# Minibinder mutations against a Planococcus Rep protein WH1 domain

The target was an initiator Rep protein WH1 domain-containing protein from Planococcus, and the sequence used may be just one domain of it.

Target sequence: MGVFILEHQIINEGKYMMEIYQGNALTEMEKKIIFIVASLVNKTDQEDQTYELPIDELYRFLELEGLNSHLQFKEIIDELMSKVVEIPREDGGWLMTHWLASVKYIKDTEVIQFTFSSKLMPYFLQLKRYLFNCKS

Starting binder, 85 residues: EKRRRIEEEAERFIEELRRRYGPVDEEDERRIRELLAKGGAEALEELLRLARKYAVRVVDPEDEDKLDDAYDFALKYFLAALRAQ

Predicted starting complex, target first:
């Protein structure tokens, strides 16, 4: 039950059917990171869109506290960025990519910048809506 | 101090919800205050569900663009409350 997407997502009424396979299960912390960054996606965003969060707000959202918060965050990001996502293609092939293309800490402004893999961006508005509408 | 700021964001969210979508149940008002004070991923998820609950009273559930509007303003207040913590 902890896997982000295990099954086909069937979108009724002519919406595009999307299927995403996650090879290695995401940890709860990794899911929270994807959730908050995905929540920032707008329908008009470009494939190379950068998303920013002040580090204090991000850590509060993730409930990272204490002297080791920066080290813990960096370790979480390192693990998340190593995990592969597979998207089946309509021609019977496959696309393998990652959730995040980059994560950057900007010390001068104390923000974290995220970019999603450009190959996932076409699916993220749909994914955002699924995450917000899913489950009762 | 910081509790007062979070409470102000919660009241603004409730007022905006009322303005956009009509009367808000007293129990949901209490829950919204709790969620914005708590923060975190589970609180955001529930807050977005509440925003949808009220939006669909006026917005067609299949009008995803207008539902996105509800999610976006709820996120705005959630992040403002998160900043105040």
């Amino acid at each position: 039950m902890g896997v982000f997407i295990l099954e086909h997502q069937i979108i009724n009424e002519g919406k595009y059917m999307m299927e995403i396979y996650q090879g290695n299960a995401l940890t709860e912390m990794e899911k929270k990171i994807i959730f908050i960054v995905a929540s920032l996606v707008n329908k008009t965003d470009q494939e190379d869109q950068t998303y920013e969060l002040p580090i204090d707000e991000l850590y509060r959202f993730l409930e990272l506290e204490g002297l080791n918060s920066h080290l813990q965050f960096k370790e979480i990001i390192d693990e998340l960025m190593s995990k592969v996502v597979e998207i089946p293609r309509e021609d019977g092939g496959w696309l393998m990519t990652h959730w995040l293309a980059s994560v950057k800490y900007i010390k001068d402004t104390e923000v974290i910048q995220f970019t999603f893999s450009s190959k996932l961006m076409p699916y993220f508005l749909q994914l955002k809506r699924y995450l917000f509408n899913c489950k009762s | 101090e910081k509790r007062r700021r979070i409470e102000e964001e919660a009241e603004r969210f409730i007022e905006e919800l009322r303005r956009r979508y009509g009367p808000v149940d007293e129990e949901d008002e209490r829950r919204i205050r709790e969620l914005l004070a708590k923060g975190g991923a589970e609180a955001l998820e529930e807050l977005l569900r509440l925003a949808r609950k009220y939006a669909v009273r006026v917005v067609d559930p299949e009008d995803e663009d207008k539902l996105d509007d509800a999610y976006d303003f709820a996120l705005k207040y959630f992040l403002a409350a998160l900043r105040a913590q």

The site was mostly helical. It combined the target's aromatic Phe35, Phe61 and Phe132 with polar Ser39 and Asn133 and charged residues including Lys32, Lys43, Glu57, Arg60, Lys128 and Arg129. The binder faced it with helices 3 and 4.

All structures and outcomes were computed, so the verdicts reflect predicted interfaces and not measured affinities. Each trial mutated the best binder so far, called the parent, and was compared with it.

## Trial 1: R49Q

R49Q, in helix 3, ranked higher and was kept. The binder's Arg49 had rested against the target's Lys135 and hydrogen-bonded to its backbone, whereas Gln49 bonded to the backbone of Phe132. Glutamine may have suited this spot by offering a hydrogen bond without placing a positive charge beside a lysine.

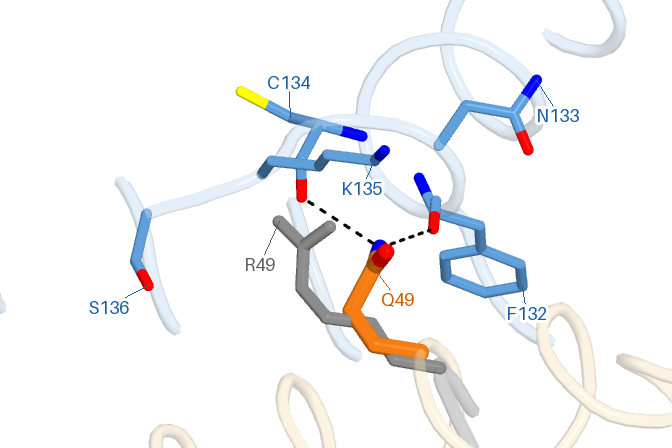
R49Q beside target residues Phe132 to Ser136, with the old side chain in gray, the new one in orange and the target's residues in blue. In every panel, a dashed line is a polar contact in that particular model; the discussion ignores those that don't recur across predictions.

## Trial 2: E42S and Y71A

Together, E42S in helix 3 and Y71A in helix 4 were predicted to improve binding, and both were carried forward. Glu42 had formed a salt bridge with the target's Lys32 but sat near the like-charged Glu63; Ser42 made no lasting contact. Ala71 gave up the tyrosine's hydrogen bond to target Asn133 but still touched Phe132.

The binder's Arg52 and Leu67 now also packed against Phe132, and its Ala41 gained a backbone-to-backbone hydrogen bond with target Phe61. Less bulk or less repulsion may have allowed closer seating, but neither mutation was tested alone.

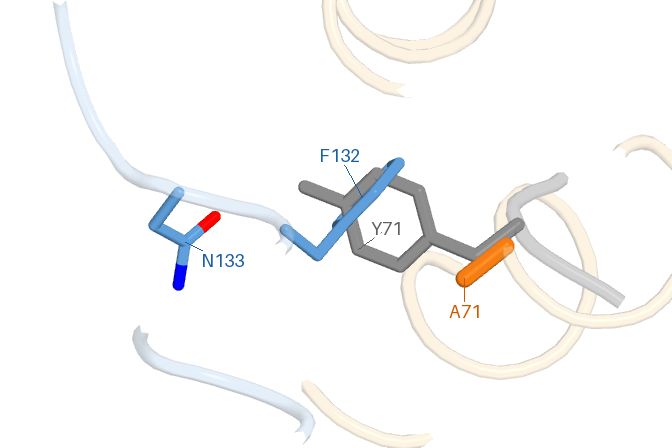
Y71A with the target's Phe132 and Asn133.

## Trial 3: E64I and A70R

With E64I and A70R in helix 4, the binder was far less likely to bind, by the model, and could not be placed reliably. Isoleucine could not reproduce Glu64's salt bridge to the target's Arg129, while arginine added bulk and charge where Ala70 had only grazed Phe132. Either could have been responsible.

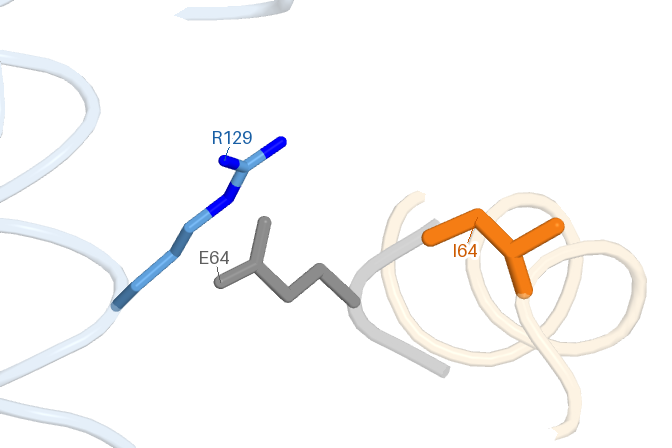
E64I overlaid on the parent's pose, with target Arg129.

## Trial 4: E45L and E64D

Combining E45L in helix 3 with E64D in helix 4 gave a higher-ranking design, which became the parent. Leu45 lay against the target's Phe35 as glutamate had, and the shorter Asp64 kept both the packing and the salt bridge with Arg129. With the partners unchanged, the contacts did not explain the gain.

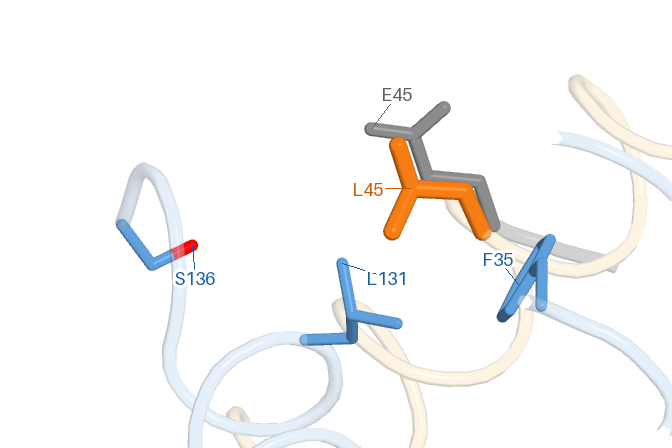
E45L with the target's Phe35, Leu131 and Ser136.

## Trial 5: L67V and A71L

The helix 4 pair L67V and A71L ranked far lower, with no trustworthy pose. In the parent, Leu67 and Ala71 both packed against the target's Phe132. Shortening one and enlarging the other may have spoiled the fit around that ring.

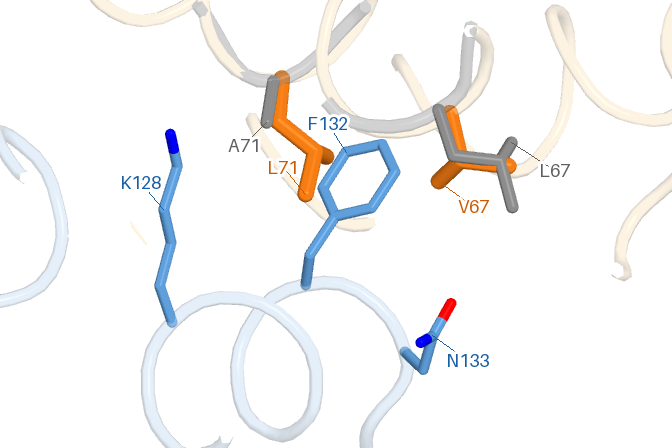
L67V and A71L overlaid on the parent's pose, with target Lys128, Phe132 and Asn133.

## Trial 6: G40F

G40F, in the loop before helix 3, was predicted to impair binding. Gly40 had only brushed the target's Phe61 and Glu63, while Phe40 packed against Glu63. The binder's Ala37, Lys38 and Gln85 gained hydrogen bonds to target Arg60, but its Leu82 lost one. Binder Ala41 also left Phe35, and Leu79 left Leu53. The new polar contacts apparently did not make up for the disturbed packing.

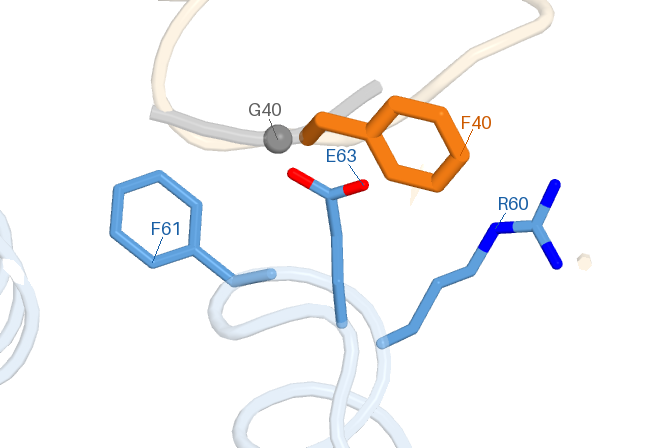
G40F with the target's Arg60, Phe61 and Glu63.

## Trial 7: L67A and D72Q

Introducing L67A and D72Q into helix 4 made binding much less likely, by the model, and left the pose uncertain. The first trimmed a side chain that had packed on the target's Phe132, and the second removed the charge that had paired with Lys128. Their effects could not be separated here.

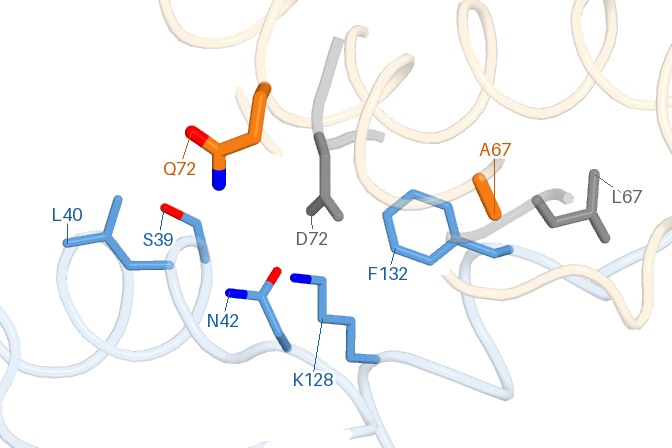
L67A and D72Q with target residues including Ser39, Lys128 and Phe132.

## Trial 8: D72N

D72N alone ranked far below the parent and yielded no dependable pose. Asparagine is nearly the same size as aspartate but neutral, so the result pointed to the salt bridge between this helix 4 position and the target's Lys128. Losing that charge might also have been enough to explain trial 7.

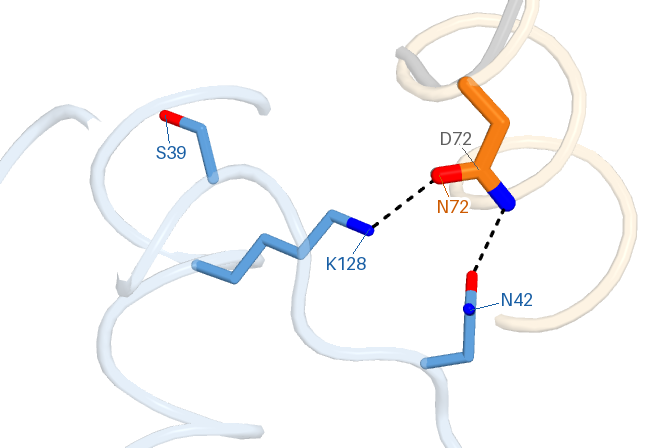
D72N with the target's Ser39, Asn42 and Lys128.

## Trial 9: R52Q

A large predicted impairment of binding followed R52Q in helix 3. Arg52 had packed against the target's Phe132 and Asn133 and hydrogen-bonded to the latter. Gln52 kept only Phe132, and the binder's Leu67 lost its contact with that ring. Glutamine probably lacked the reach to engage both target residues.

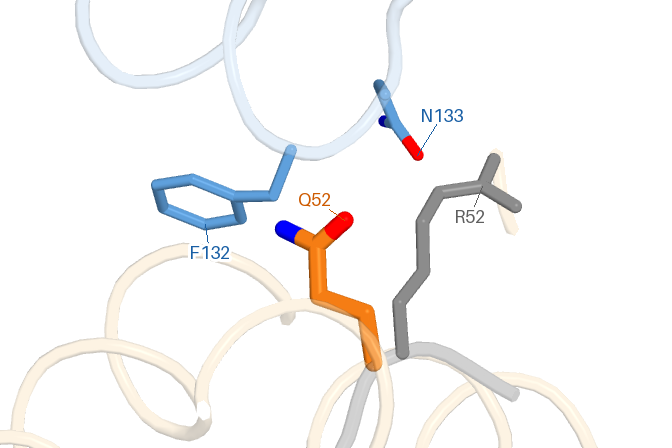
R52Q with the target's Phe132 and Asn133.

## Trial 10: D64E and A71L

D64E with A71L, both in helix 4, ranked much lower, and the model could not settle on a pose. Asp64 had paired with the target's Arg129, and Ala71 had touched Phe132. Glutamate had made the same salt bridge in earlier parents, so suspicion fell more on Leu71, also present in trial 5.

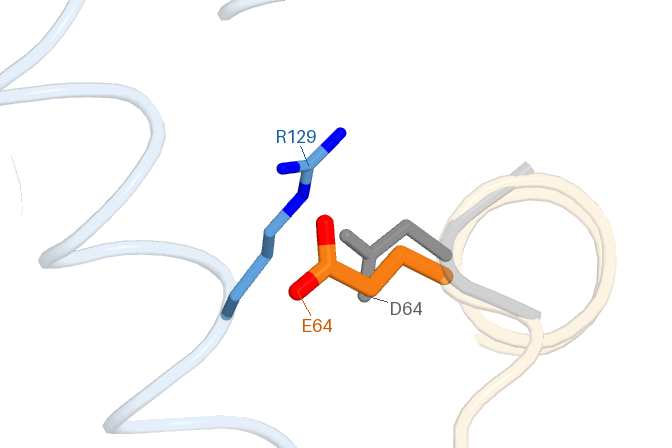
D64E overlaid on the parent's pose, with target Arg129.

## Trial 11: L45I

L45I, in helix 3, was predicted to impair binding severely. Both side chains packed against the target's Phe35, so the contacts offered no explanation. Unlike leucine and the original glutamate, isoleucine branches next to the backbone, which may have fitted this position poorly.

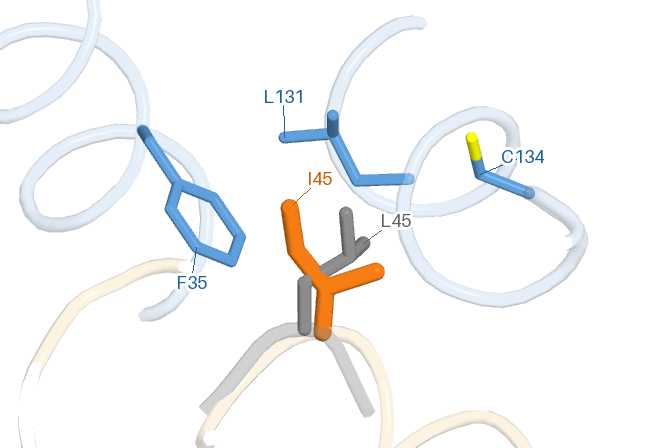
L45I with the target's Phe35, Leu131 and Cys134.

## Trial 12: A41K and L48Y

The model judged a binder with A41K and L48Y in helix 3 far less likely to bind. Ala41 had nestled against the target's Lys32, Phe35 and Phe61, but Lys41 found no stable partner. Tyr48 kept Phe132 and exchanged Phe35 for Leu131. The binder's Leu44 also lost its packing on Phe61, and Leu82 its packing on Arg60. One or both larger side chains probably crowded the aromatic surface.

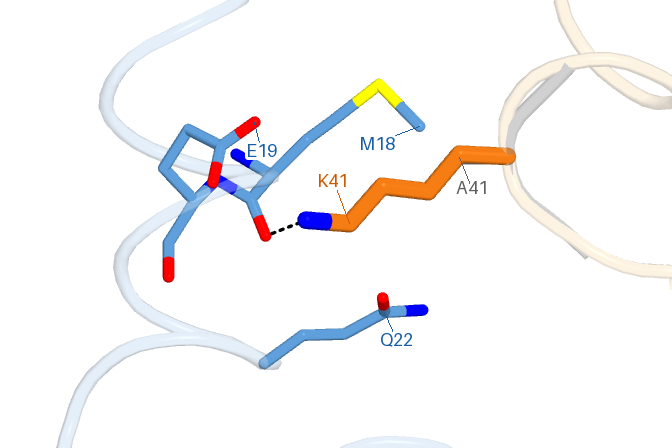
A41K with target Met18, Glu19 and Gln22, the parent binder overlaid on the variant's pose.

## Trial 13: L48N

L48N ranked far lower and gave no credible pose. From helix 3, Leu48 had spanned the target's Phe35 and Phe132. A shorter, polar amide was presumably a poor substitute for hydrocarbon between those rings.

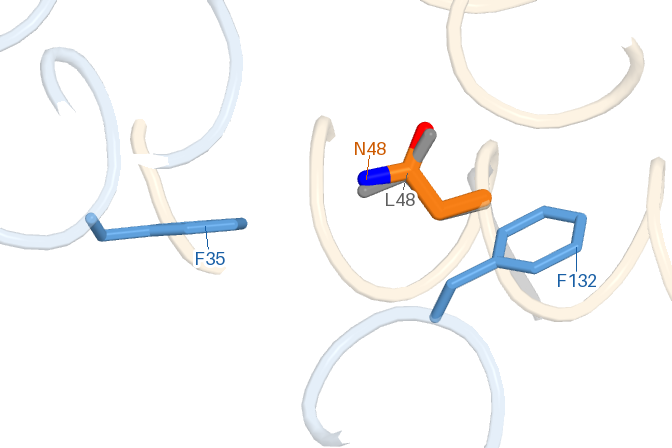
L48N overlaid on the parent's pose, with target Phe35 and Phe132.

## Trial 14: D64E and A71F

Pairing D64E with A71F in helix 4 was predicted to impair binding greatly, leaving the placement unresolved. Position 64 kept the charge that had paired with the target's Arg129, while position 71 brought a ring to Phe132. Crowding was plausible but unproven, since D64E came with it and the starting design had accommodated Tyr71.

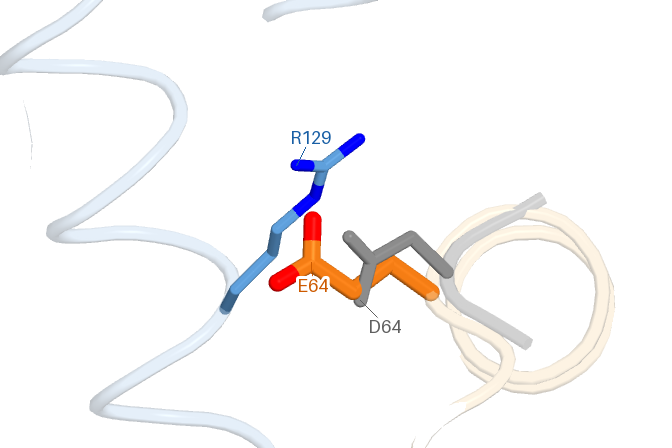
D64E overlaid on the parent's pose, next to the target's Arg129.

## Trial 15: L75H

The design ranked much lower with L75H in helix 4. Leu75 had packed against the target's Ser39 and Leu40. His75 stayed on Ser39 and hydrogen-bonded to it but lost Leu40, and the binder's Leu79 lost target Leu53. The spot seemed to favor an aliphatic side chain over a polar ring, even one making a hydrogen bond.

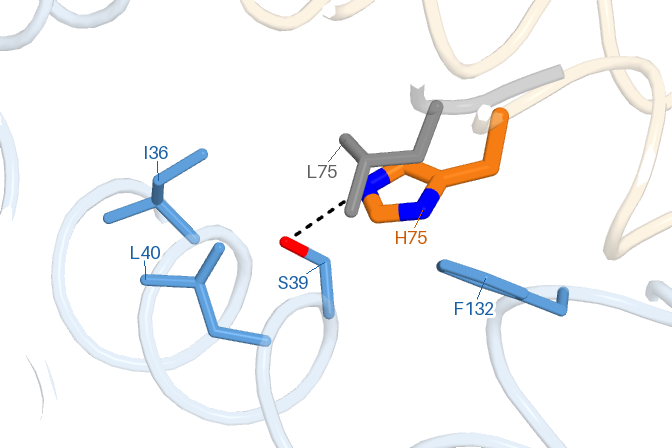
L75H with the target's Ile36, Ser39, Leu40 and Phe132.

## Trial 16: L48T and R52N

L48T and R52N in helix 3 left the binder far less likely to bind, by the model. Thr48 lost the target's Phe35 and scarcely reached Phe132, while Asn52 held neither Phe132 nor Asn133. The pose moved, separating binder Leu67, Leu79 and Leu82 from target Phe132, Leu53 and Phe61, respectively. This agreed with the single mutations at both positions in trials 9 and 13.

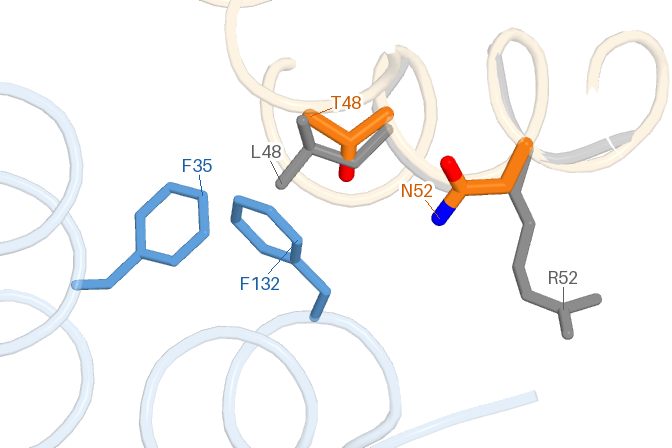
L48T and R52N with target Phe35 and Phe132, the parent binder overlaid on the variant's pose.

## Trial 17: L75I

L75I, in helix 4, was predicted to improve binding and was adopted. Ile75 kept the target's Ser39 but not Leu40. The binder's Ala70 gained packing on Phe132 and Gln85 on Arg60, while Leu79 lost Leu53 and Leu82 lost Phe61. A differently shaped aliphatic side chain may have seated the helix better. Because the Leu40 and Leu53 contacts disappeared here too, their loss alone was unlikely to explain the histidine result.

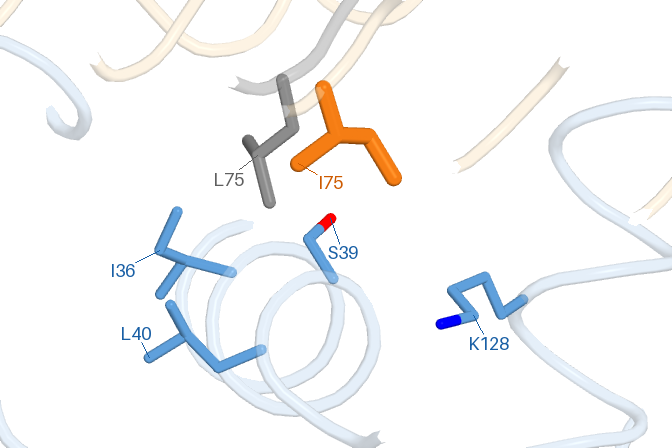
L75I with the target's Ile36, Ser39, Leu40 and Lys128.

## Trial 18: L45E

Restoring glutamate in helix 3 with L45E left the ranking about the same, and the parent kept Leu45. Both residues packed against the target's Phe35, glutamate presumably through its methylene groups. This suggested that E64D had mattered more in trial 4, although the parent had since gained Ile75.

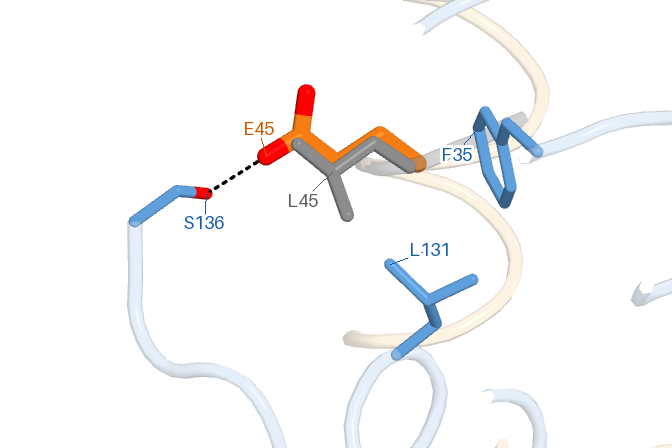
L45E with the target's Phe35, Leu131 and Ser136.

## Trial 19: A71D and Q85Y

A71D in helix 4 and Q85Y at the C-terminus together ranked far lower. Asp71 still touched the target's Phe132 and Tyr85 still lay against Arg60, but the binder's Leu67 and Ala70 both lost Phe132. A carboxylate disrupting that nonpolar cluster was a plausible cause, though Q85Y could not be excluded.

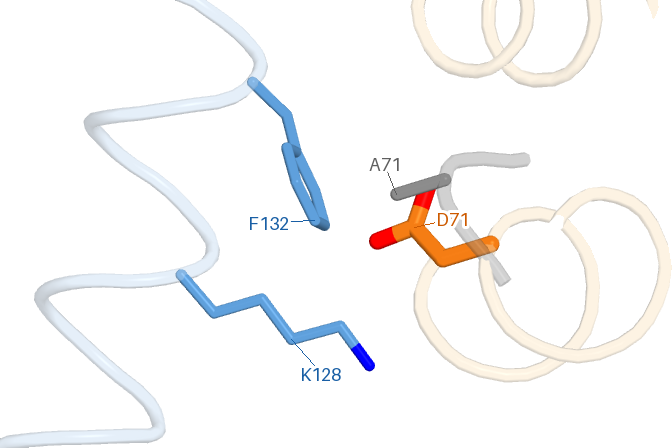
A71D with the target's Lys128 and Phe132.

## The final design

The best design came from trial 17 and carried E42S, E45L, R49Q, E64D, Y71A and L75I. It ranked far higher than the start, and its interface was predicted with confidence.

Final binder: EKRRRIEEEAERFIEELRRRYGPVDEEDERRIRELLAKGGASALLELLQLARKYAVRVVDPEDDDKLDDAADFAIKYFLAALRAQ

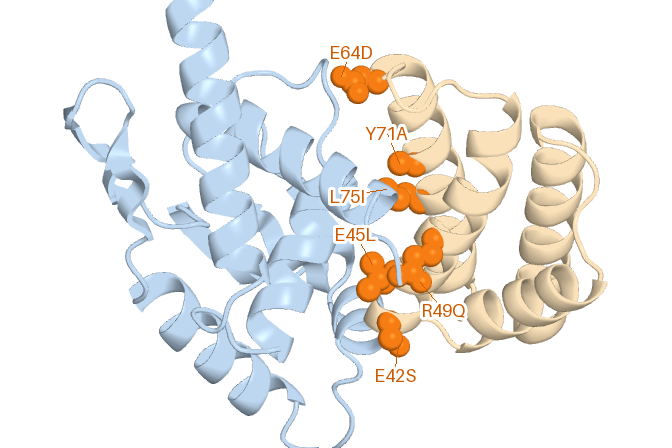
The final complex, with the target in pale blue, the binder in pale orange and side chains that differ from the start as orange spheres.

## What the predictions favored for this target

The predictions favored close, largely nonpolar packing on the target's aromatic residues. The binder's Leu48, Leu67, Ala70 and Ala71 surrounded Phe132, with the long Arg52 also hydrogen-bonding to Asn133. Binder Leu44, Leu45 and Leu48 covered Phe35, and Ala41, Leu44 and Phe78 met Phe61. Binder position 45 accepted leucine or glutamate, position 75 did best with isoleucine against Ser39, and position 49 preferred glutamine to arginine.

Acidic side chains on helix 4 suited the target's basic residues: Asp64 and Asp68 paired with Arg129, Asp65 with Lys43, and Asp72 with Lys128. The evidence was clearest for Asp72. Binder residues 82, 83 and 85 completed the interface at the target's Glu57 and Arg60.

The predictions argued against neutralizing binder position 72, shortening Arg52, making position 48 small and polar, or introducing Phe40, Ile45 or His75. Enlarging Ala41, Ala70 or Ala71 and shortening Leu67 also fared badly, though only in paired mutations. A new hydrogen bond did not by itself predict better binding; preserving the fit around the target's Phe35 and Phe132 appeared to matter more.